Mutating a nanobody against a HEPN domain-containing protein

The target was a HEPN domain-containing protein from Euryarchaeota.

Target sequence: MFADAISEAYYAMFHAAKSLLALKDIYPKTHTGVVVQFGLQFVNEGLIEELYAKSFAKAQTKREIADYDIYYEPSKEEAESIVEDAERFLVRIKKAIDEMPKSRI

Starting nanobody, numbered sequentially along the chain: QVQLVESGGGLVRTGGSLRLSCAASGSTFRIYNVKWYRQAPGLQREWIATIFVRGPIYYASSVEGRFTGSRENEETVYLYLNNLEPEDTAVYYCEVVFSGDGDSYWGQGTQVTVSS

Predicted starting complex, target first:
Amino acid sequence: MFADAISEAYYAMFHAAKSLLALKDIYPKTHTGVVVQFGLQFVNEGLIEELYAKSFAKAQTKREIADYDIYYEPSKEEAESIVEDAERFLVRIKKAIDEMPKSRI
Amino acid sequence: QVQLVESGGGLVRTGGSLRLSCAASGSTFRIYNVKWYRQAPGLQREWIATIFVRGPIYYASSVEGRFTGSRENEETVYLYLNNLEPEDTAVYYCEVVFSGDGDSYWGQGTQVTVSS
């Protein structure tokens, strides 16, 4: 139930990040590659705020924990926090996509 | 060229402690995270912990409070196993992801055996 919400939130973030990386012609081979390259190409370069990389890595990890730890049961608060992180992340990525390459002269 | 070395396994009595280490070399990139897994004979591989070298540490419910992840530096990560029980007997593996390529690399494992 709450694990499904976390998984859906993560996959939304993942696909948005992939779309953003594709604008730089970067196509990581793995889920973790997307998370790492997002941080390297956008956050370390000062283009996107660090909190979004942290939110993305957190969502990936929580989804993995839900997949691997059969005794893990995320709370409502935990799931809502991840969903809210994902919503903010998506808004930020949409803005970043709109700024590229049109905002470059 | 990437080399991973898990170490620190061995035979201990119930209630004992061990320190596992995961050391990576041969990459021009720093470690992004280290994940620990274990696999007992006849069982599925079980995730134990995820250690972000520059971030938080997450634990499986089965080991939280008994196992502690630690990072010495950006090249070596430890997993302290405390209050060990016979059910903790397994081969322990680390999986390392580097900050540059995002690919994962696995070691050959280190055996932990907990006797009654």
């Amino acid at each position: 139930m709450f694990a499904d919400a976390i998984s859906e939130a993560y996959y939304a973030m993942f696909h948005a990040a992939k779309s953003l990386l594709a604008l730089k012609d970067i196509y990581p081979k793995t889920h973790t590659g997307v998370v790492v390259q997002f941080g390297l190409q956008f956050v370390n370069e000062g283009l996107i705020e660090e909190l979004y990389a942290k939110s993305f890595a957190k969502a990936q990890t929580k989804r993995e924990i839900a997949d691997y730890d059969i005794y893990y049961e995320p709370s409502k608060e935990e799931a809502e926090s991840i969903v809210e992180d994902a919503e903010r992340f998506l808004v930020r990525i949409k803005k970043a996509i709109d700024e590229m390459p049109k905002s470059r002269i | 060229q990437v080399q991973l070395v898990e170490s620190g396994g061995g035979l201990v009595r119930t209630g004992g402690s061990l320190r596992l280490s995961c050391a990576a070399s041969g990459s021009t990139f720093r470690i992004y995270n280290v994940k620990w897994y274990r696999q007992a004979p006849g069982l599925q591989r079980e995730w134990i912990a995820t250690i972000f070298v520059r971030g938080p540490i997450y634990y499986a419910s089965s080991v939280e409070g008994r196992f502690t992840g630690s990072r010495e530096n950006e090249e070596t990560v430890y997993l302290y196993l405390n209050n060990l029980e016979p059910e903790d007997t397994a081969v322990y593996y680390c999986e390392v992801v580097f900050s540059g390529d995002g690919d994962s690399y696995w070691g050959q494992g280190t055996q932990v055996t907990v006797s009654s």

All structures and binding effects described here came from computational prediction, not from experiments.

1. G100F, in CDR3, was predicted to be harmful. The binder's Gly100 had made a backbone hydrogen bond to the target's Gln37, whereas the phenylalanine variant could not be placed reliably. A bulky ring may have been hard to accommodate with the backbone in that position. The starting design remained the parent.

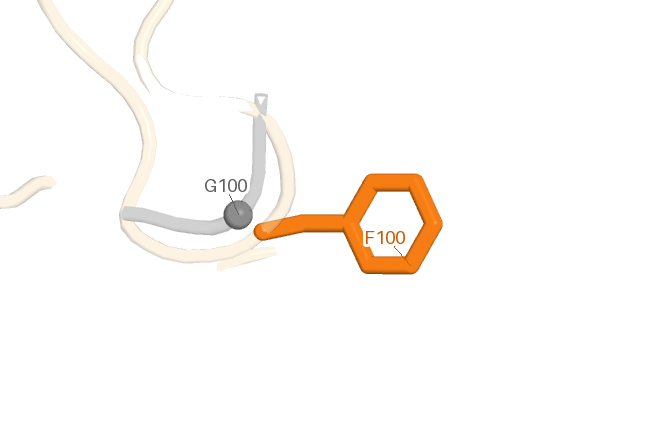
G100F, with no target residue near enough to draw; in the close-ups, old side chains are gray, new ones orange and target residues blue. Throughout, dashed lines are the polar contacts of just the one model drawn; a bond that most other predictions lack is treated as absent in the text.

2. Y58M, in CDR2, gave a poorer predicted binder and was dropped. The binder's Tyr58 had lain against Thr61, Lys62 and Ile65 on a target helix, and with methionine the binding mode became uncertain. Methionine is hydrophobic, but its flexible chain probably could not cover that patch as a broad ring did.

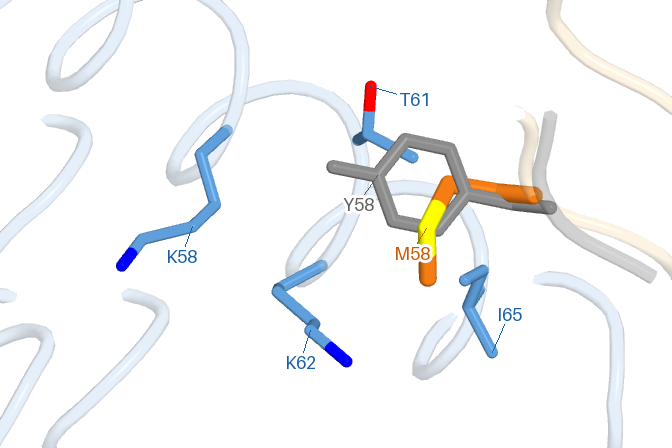
Y58M beside the target's Lys58, Thr61, Lys62 and Ile65.

3. F98S, in CDR3, was also predicted to be harmful. The binder's Phe98 had only grazed the target's Val36, yet the serine variant had no dependable placement. So light a contact hardly explained the result, although the ring may have supported the loop itself.

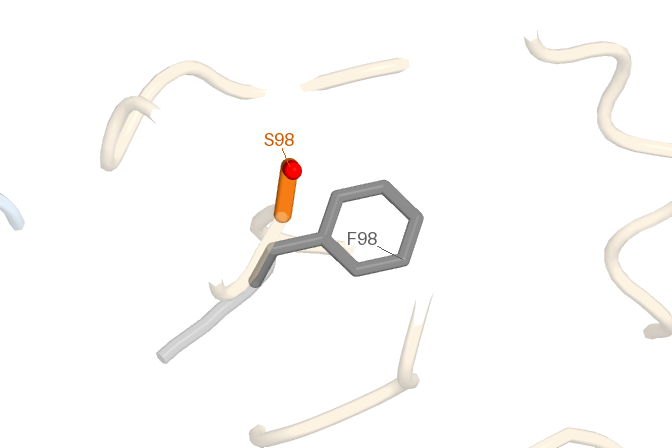
F98S overlaid on the parent's pose, with no target residue close enough to show.

4. With Y32D, in CDR1, the nanobody was a poorer predicted binder. Its Tyr32 had rested against the target's Val36, and the aspartate variant gave no trustworthy complex. A short, charged side chain was presumably a poor partner for the nonpolar valine.

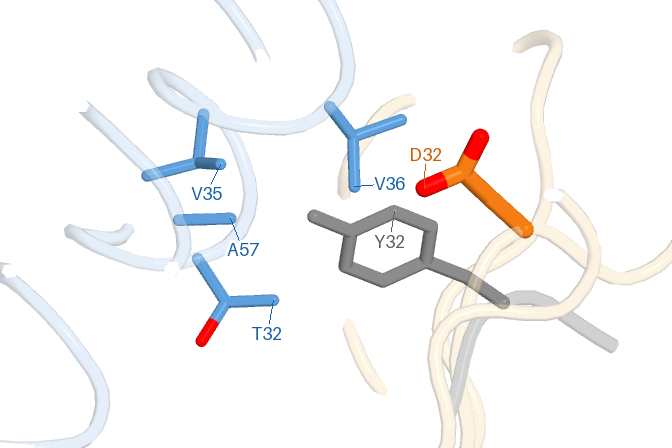
Y32D with the target's Thr32, Val35, Val36 and Ala57.

5. F52Y, in CDR2, was predicted to be harmful despite adding only a hydroxyl group. The binder's Phe52 had sat against the target's Ala57 and Thr61, while tyrosine left the docking uncertain. The site may have lacked room or a hydrogen-bonding partner for the hydroxyl.

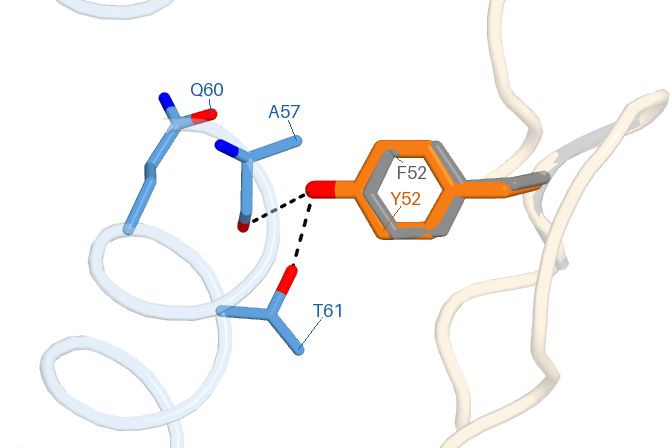
F52Y near the target's Ala57, Gln60 and Thr61.

6. G100T made a better predicted binder and became the parent. Thr100 kept the backbone hydrogen bond that glycine had made to the target's Gln37, so no new contact at this position accounted for the gain. Threonine may have restrained the flexible CDR3 loop without bringing the bulk of phenylalanine.

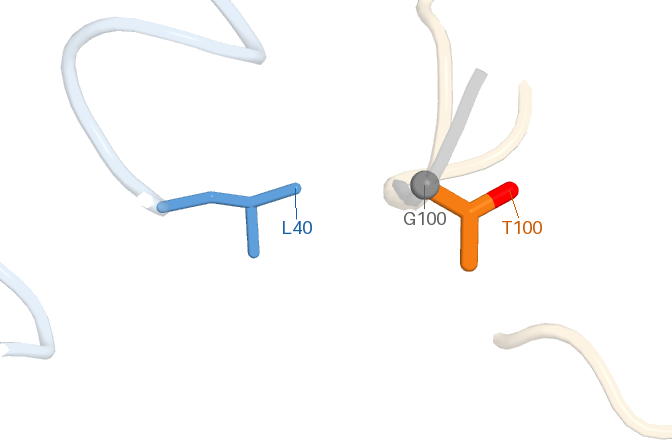
G100T beside the target's Leu40.

7. Y32R, made on the G100T parent, was predicted to be very harmful and was discarded. In that parent, the binder's Tyr32 had contacted the target's Thr32 and Val36; with arginine, no reliable arrangement emerged. Both charges had now fared poorly here, suggesting that the patch preferred an uncharged ring.

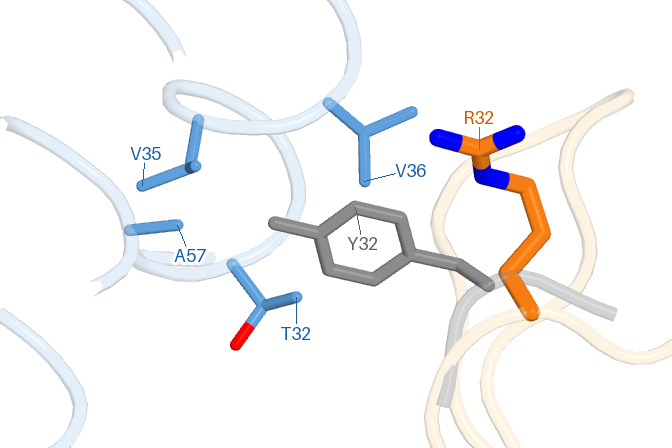
Y32R overlaid on the parent's pose, with the target's Thr32, Val35, Val36 and Ala57.

8. S99E, in CDR3, was predicted to be helpful and joined G100T in the parent. Serine and glutamate alike only brushed the target's Val36 and Leu40, and the new carboxylate formed no salt bridge with the target. The contacts left this improvement unexplained.

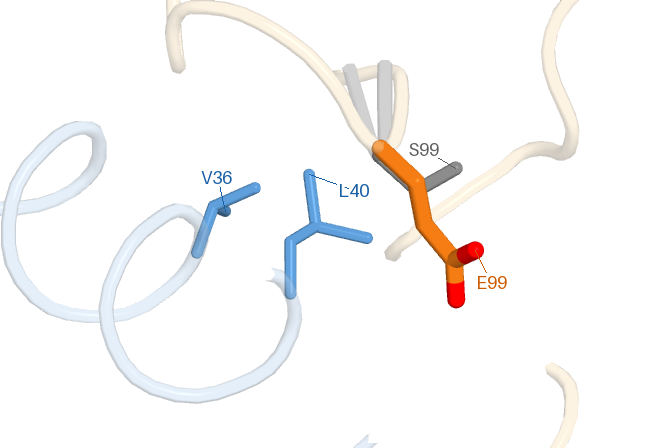
S99E next to the target's Val36 and Leu40.

9. T100P produced a much poorer predicted binder, so threonine stayed. The binder's Thr100 had hydrogen-bonded through its backbone to the target's Gln37, but the proline variant could not be docked with confidence. Proline lacks a backbone NH and sharply restricts chain geometry, and either property could have disrupted that bond.

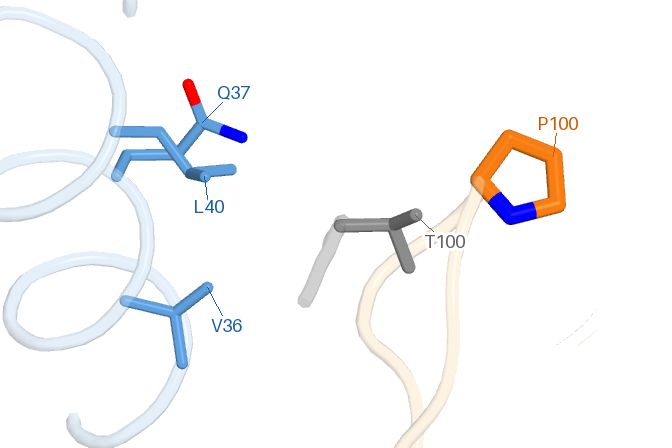
T100P overlaid on the parent's pose, with the target's Val36, Gln37 and Leu40.

10. G102L, further along CDR3, was predicted to be very harmful. The binder's Gly102 had made glancing contact with the target's Thr30, Thr32 and Gly33, and leucine left the complex poorly defined. There may have been no space for a large side chain, or the loop may have needed a bend that glycine adopts easily.

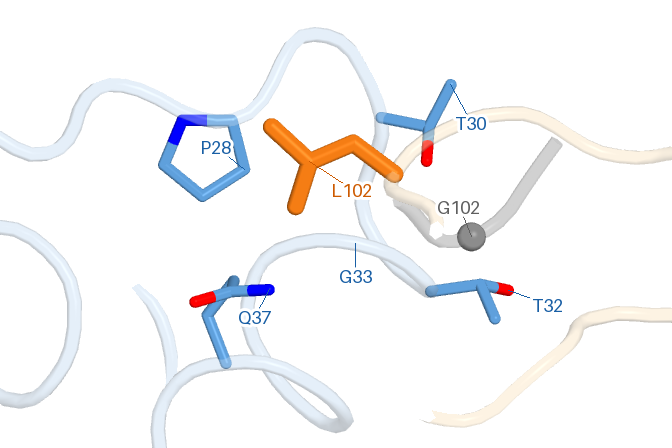
G102L among the target's Pro28, Thr30, Thr32, Gly33 and Gln37.

11. Y32R, this time on the parent carrying both G100T and S99E, again gave a much poorer predicted binder. The binder's Tyr32 had leaned on the target's Val36, and arginine once more yielded no credible placement. The glutamate added to CDR3 had not made this charge acceptable.

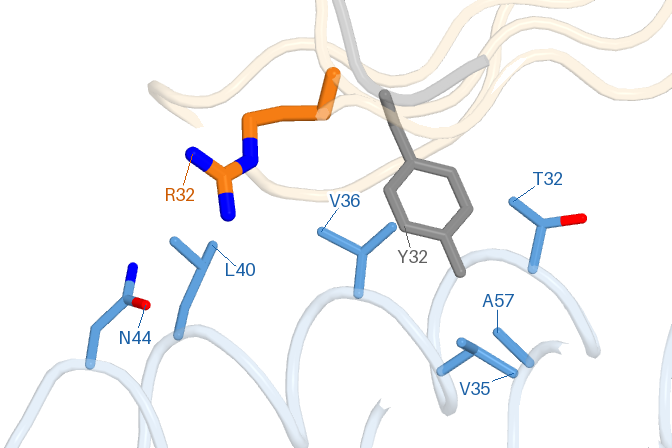
Y32R with the target's Thr32, Val35, Val36, Leu40, Asn44 and Ala57.

12. K35H, in CDR1, was predicted to be very harmful. The binder's Lys35 had formed a salt bridge with the target's Glu64 and a hydrogen bond to its Tyr68, whereas the histidine variant's position was uncertain. Histidine is shorter and mostly uncharged at neutral pH, so it probably supplied neither the reach nor the charge required.

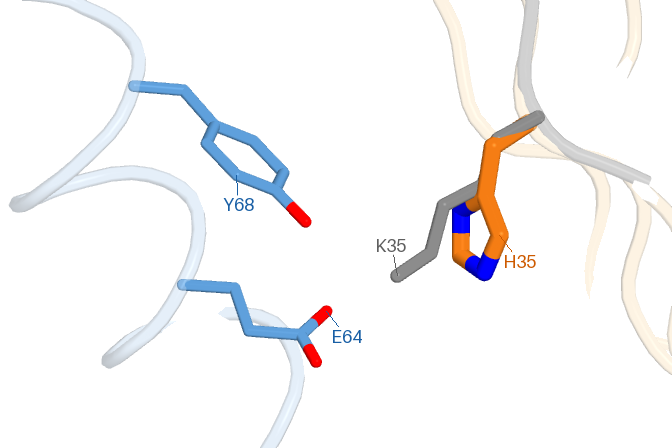
K35H overlaid on the parent's pose, with the target's Glu64 and Tyr68.

13. A poorer predicted binder came from F52H, which was not kept. The binder's His52 made a hydrogen bond to the target's Thr61 in place of phenylalanine's packing against Ala57 and Thr61. The binder's Thr50 also came to rest against that threonine. These additions apparently did not repay the loss of a larger nonpolar ring.

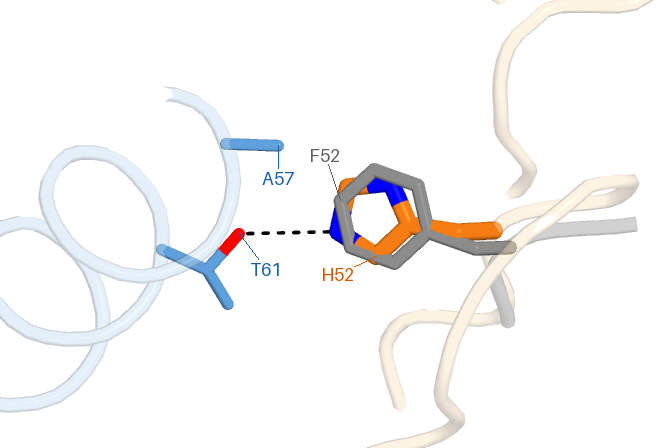
F52H beside the target's Ala57 and Thr61.

14. Y32K was predicted to be very harmful. Tyrosine had again been contacting the target's Val36, and the lysine variant could not be positioned reliably. Like aspartate and arginine, lysine traded a flat aromatic surface for a charge, which probably suited this nonpolar spot badly.

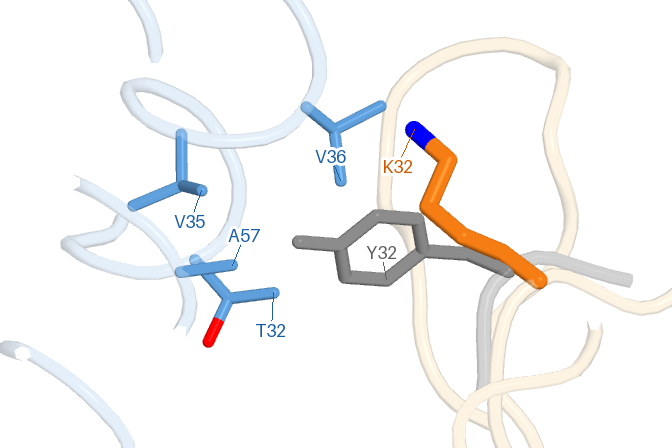
Y32K with the target's Thr32, Val35, Val36 and Ala57.

15. Y58N left the nanobody a much poorer predicted binder. Its Tyr58 had spanned the target's Thr61, Lys62 and Ile65, and asparagine gave no well-defined binding mode. With both a small polar residue and the nonpolar methionine faring worse, the ring's size and shape seemed to matter.

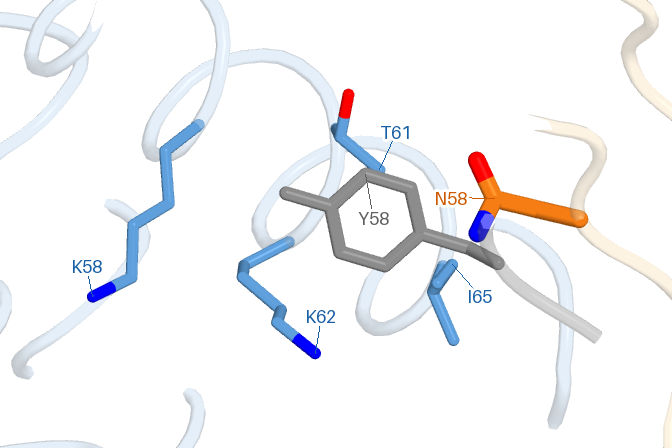
Y58N near the target's Lys58, Thr61, Lys62 and Ile65.

16. N33K, in CDR1, was predicted to be helpful and was added to the parent. The binder's Asn33 had made no consistent contact with the target, while the longer lysine lightly touched the target's Thr32, Gln60 and Glu64. A positive charge near Glu64 may have been favorable, although Lys33 formed no salt bridge in this design.

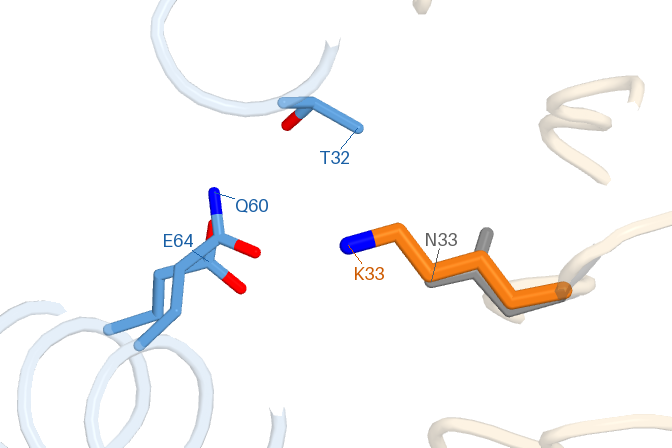
N33K with the target's Thr32, Gln60 and Glu64.

17. F52I, made on the parent with Lys33, was predicted to be very harmful. Where the binder's Phe52 had nestled against the target's Ala57 and Thr61, isoleucine only skimmed Thr61. Contacts did appear elsewhere: the binder's Tyr32 met the target's Thr32, its Lys33 formed a salt bridge with Glu64, and its Trp47 lay against Asp69. They evidently did not make up for the ring, so hydrophobicity alone seemed insufficient at position 52.

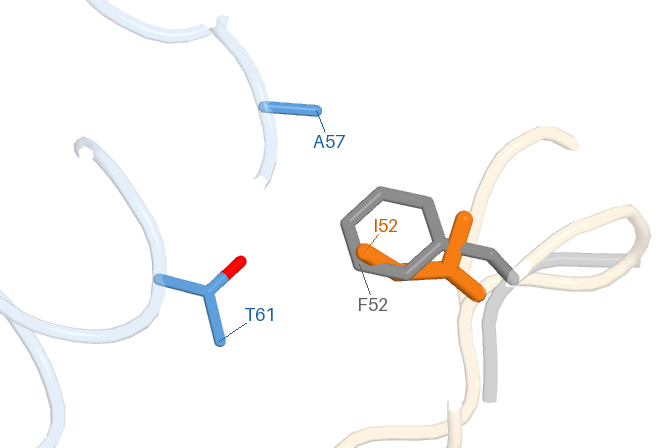
F52I beside the target's Ala57 and Thr61.

The best design overall was the parent from round 16, carrying N33K, S99E and G100T. It was a much better predicted binder than the starting nanobody, and its interface was modelled with confidence.

Final sequence: QVQLVESGGGLVRTGGSLRLSCAASGSTFRIYKVKWYRQAPGLQREWIATIFVRGPIYYASSVEGRFTGSRENEETVYLYLNNLEPEDTAVYYCEVVFETDGDSYWGQGTQVTVSS

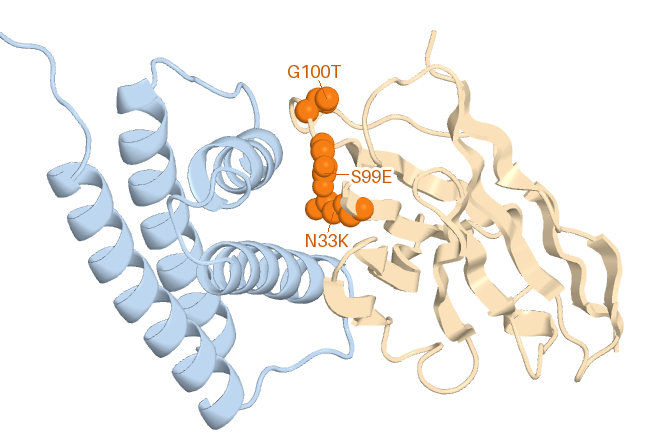
The final complex, with the target in pale blue, the binder in pale orange and the side chains that differ from the start as orange spheres.

For this target, the predictions favored three aromatic residues on the binder, all facing helical surfaces: Tyr32 against Val36, Phe52 against Ala57 and Thr61, and Tyr58 across Thr61, Lys62 and Ile65. They also favored the long, positive Lys35 for the target's Glu64 and Tyr68, with a second lysine nearby at binder position 33. In the framework, Trp47 lay against the target's Ile65 and Tyr68, and Ser61 hydrogen-bonded to its Asp69, although neither was mutated.

In CDR3, the preferred residues were Phe98, Glu99, Gly102 and a modestly sized threonine at 100 that preserved the backbone hydrogen bond to the target's Gln37. The predictions argued against charges at binder position 32, even conservative swaps at 52, non-aromatic replacements at 58 or 98, histidine at 35, phenylalanine or proline at 100, and bulk at 102. All the predicted gains came where the original side chain had little or no contact with the target.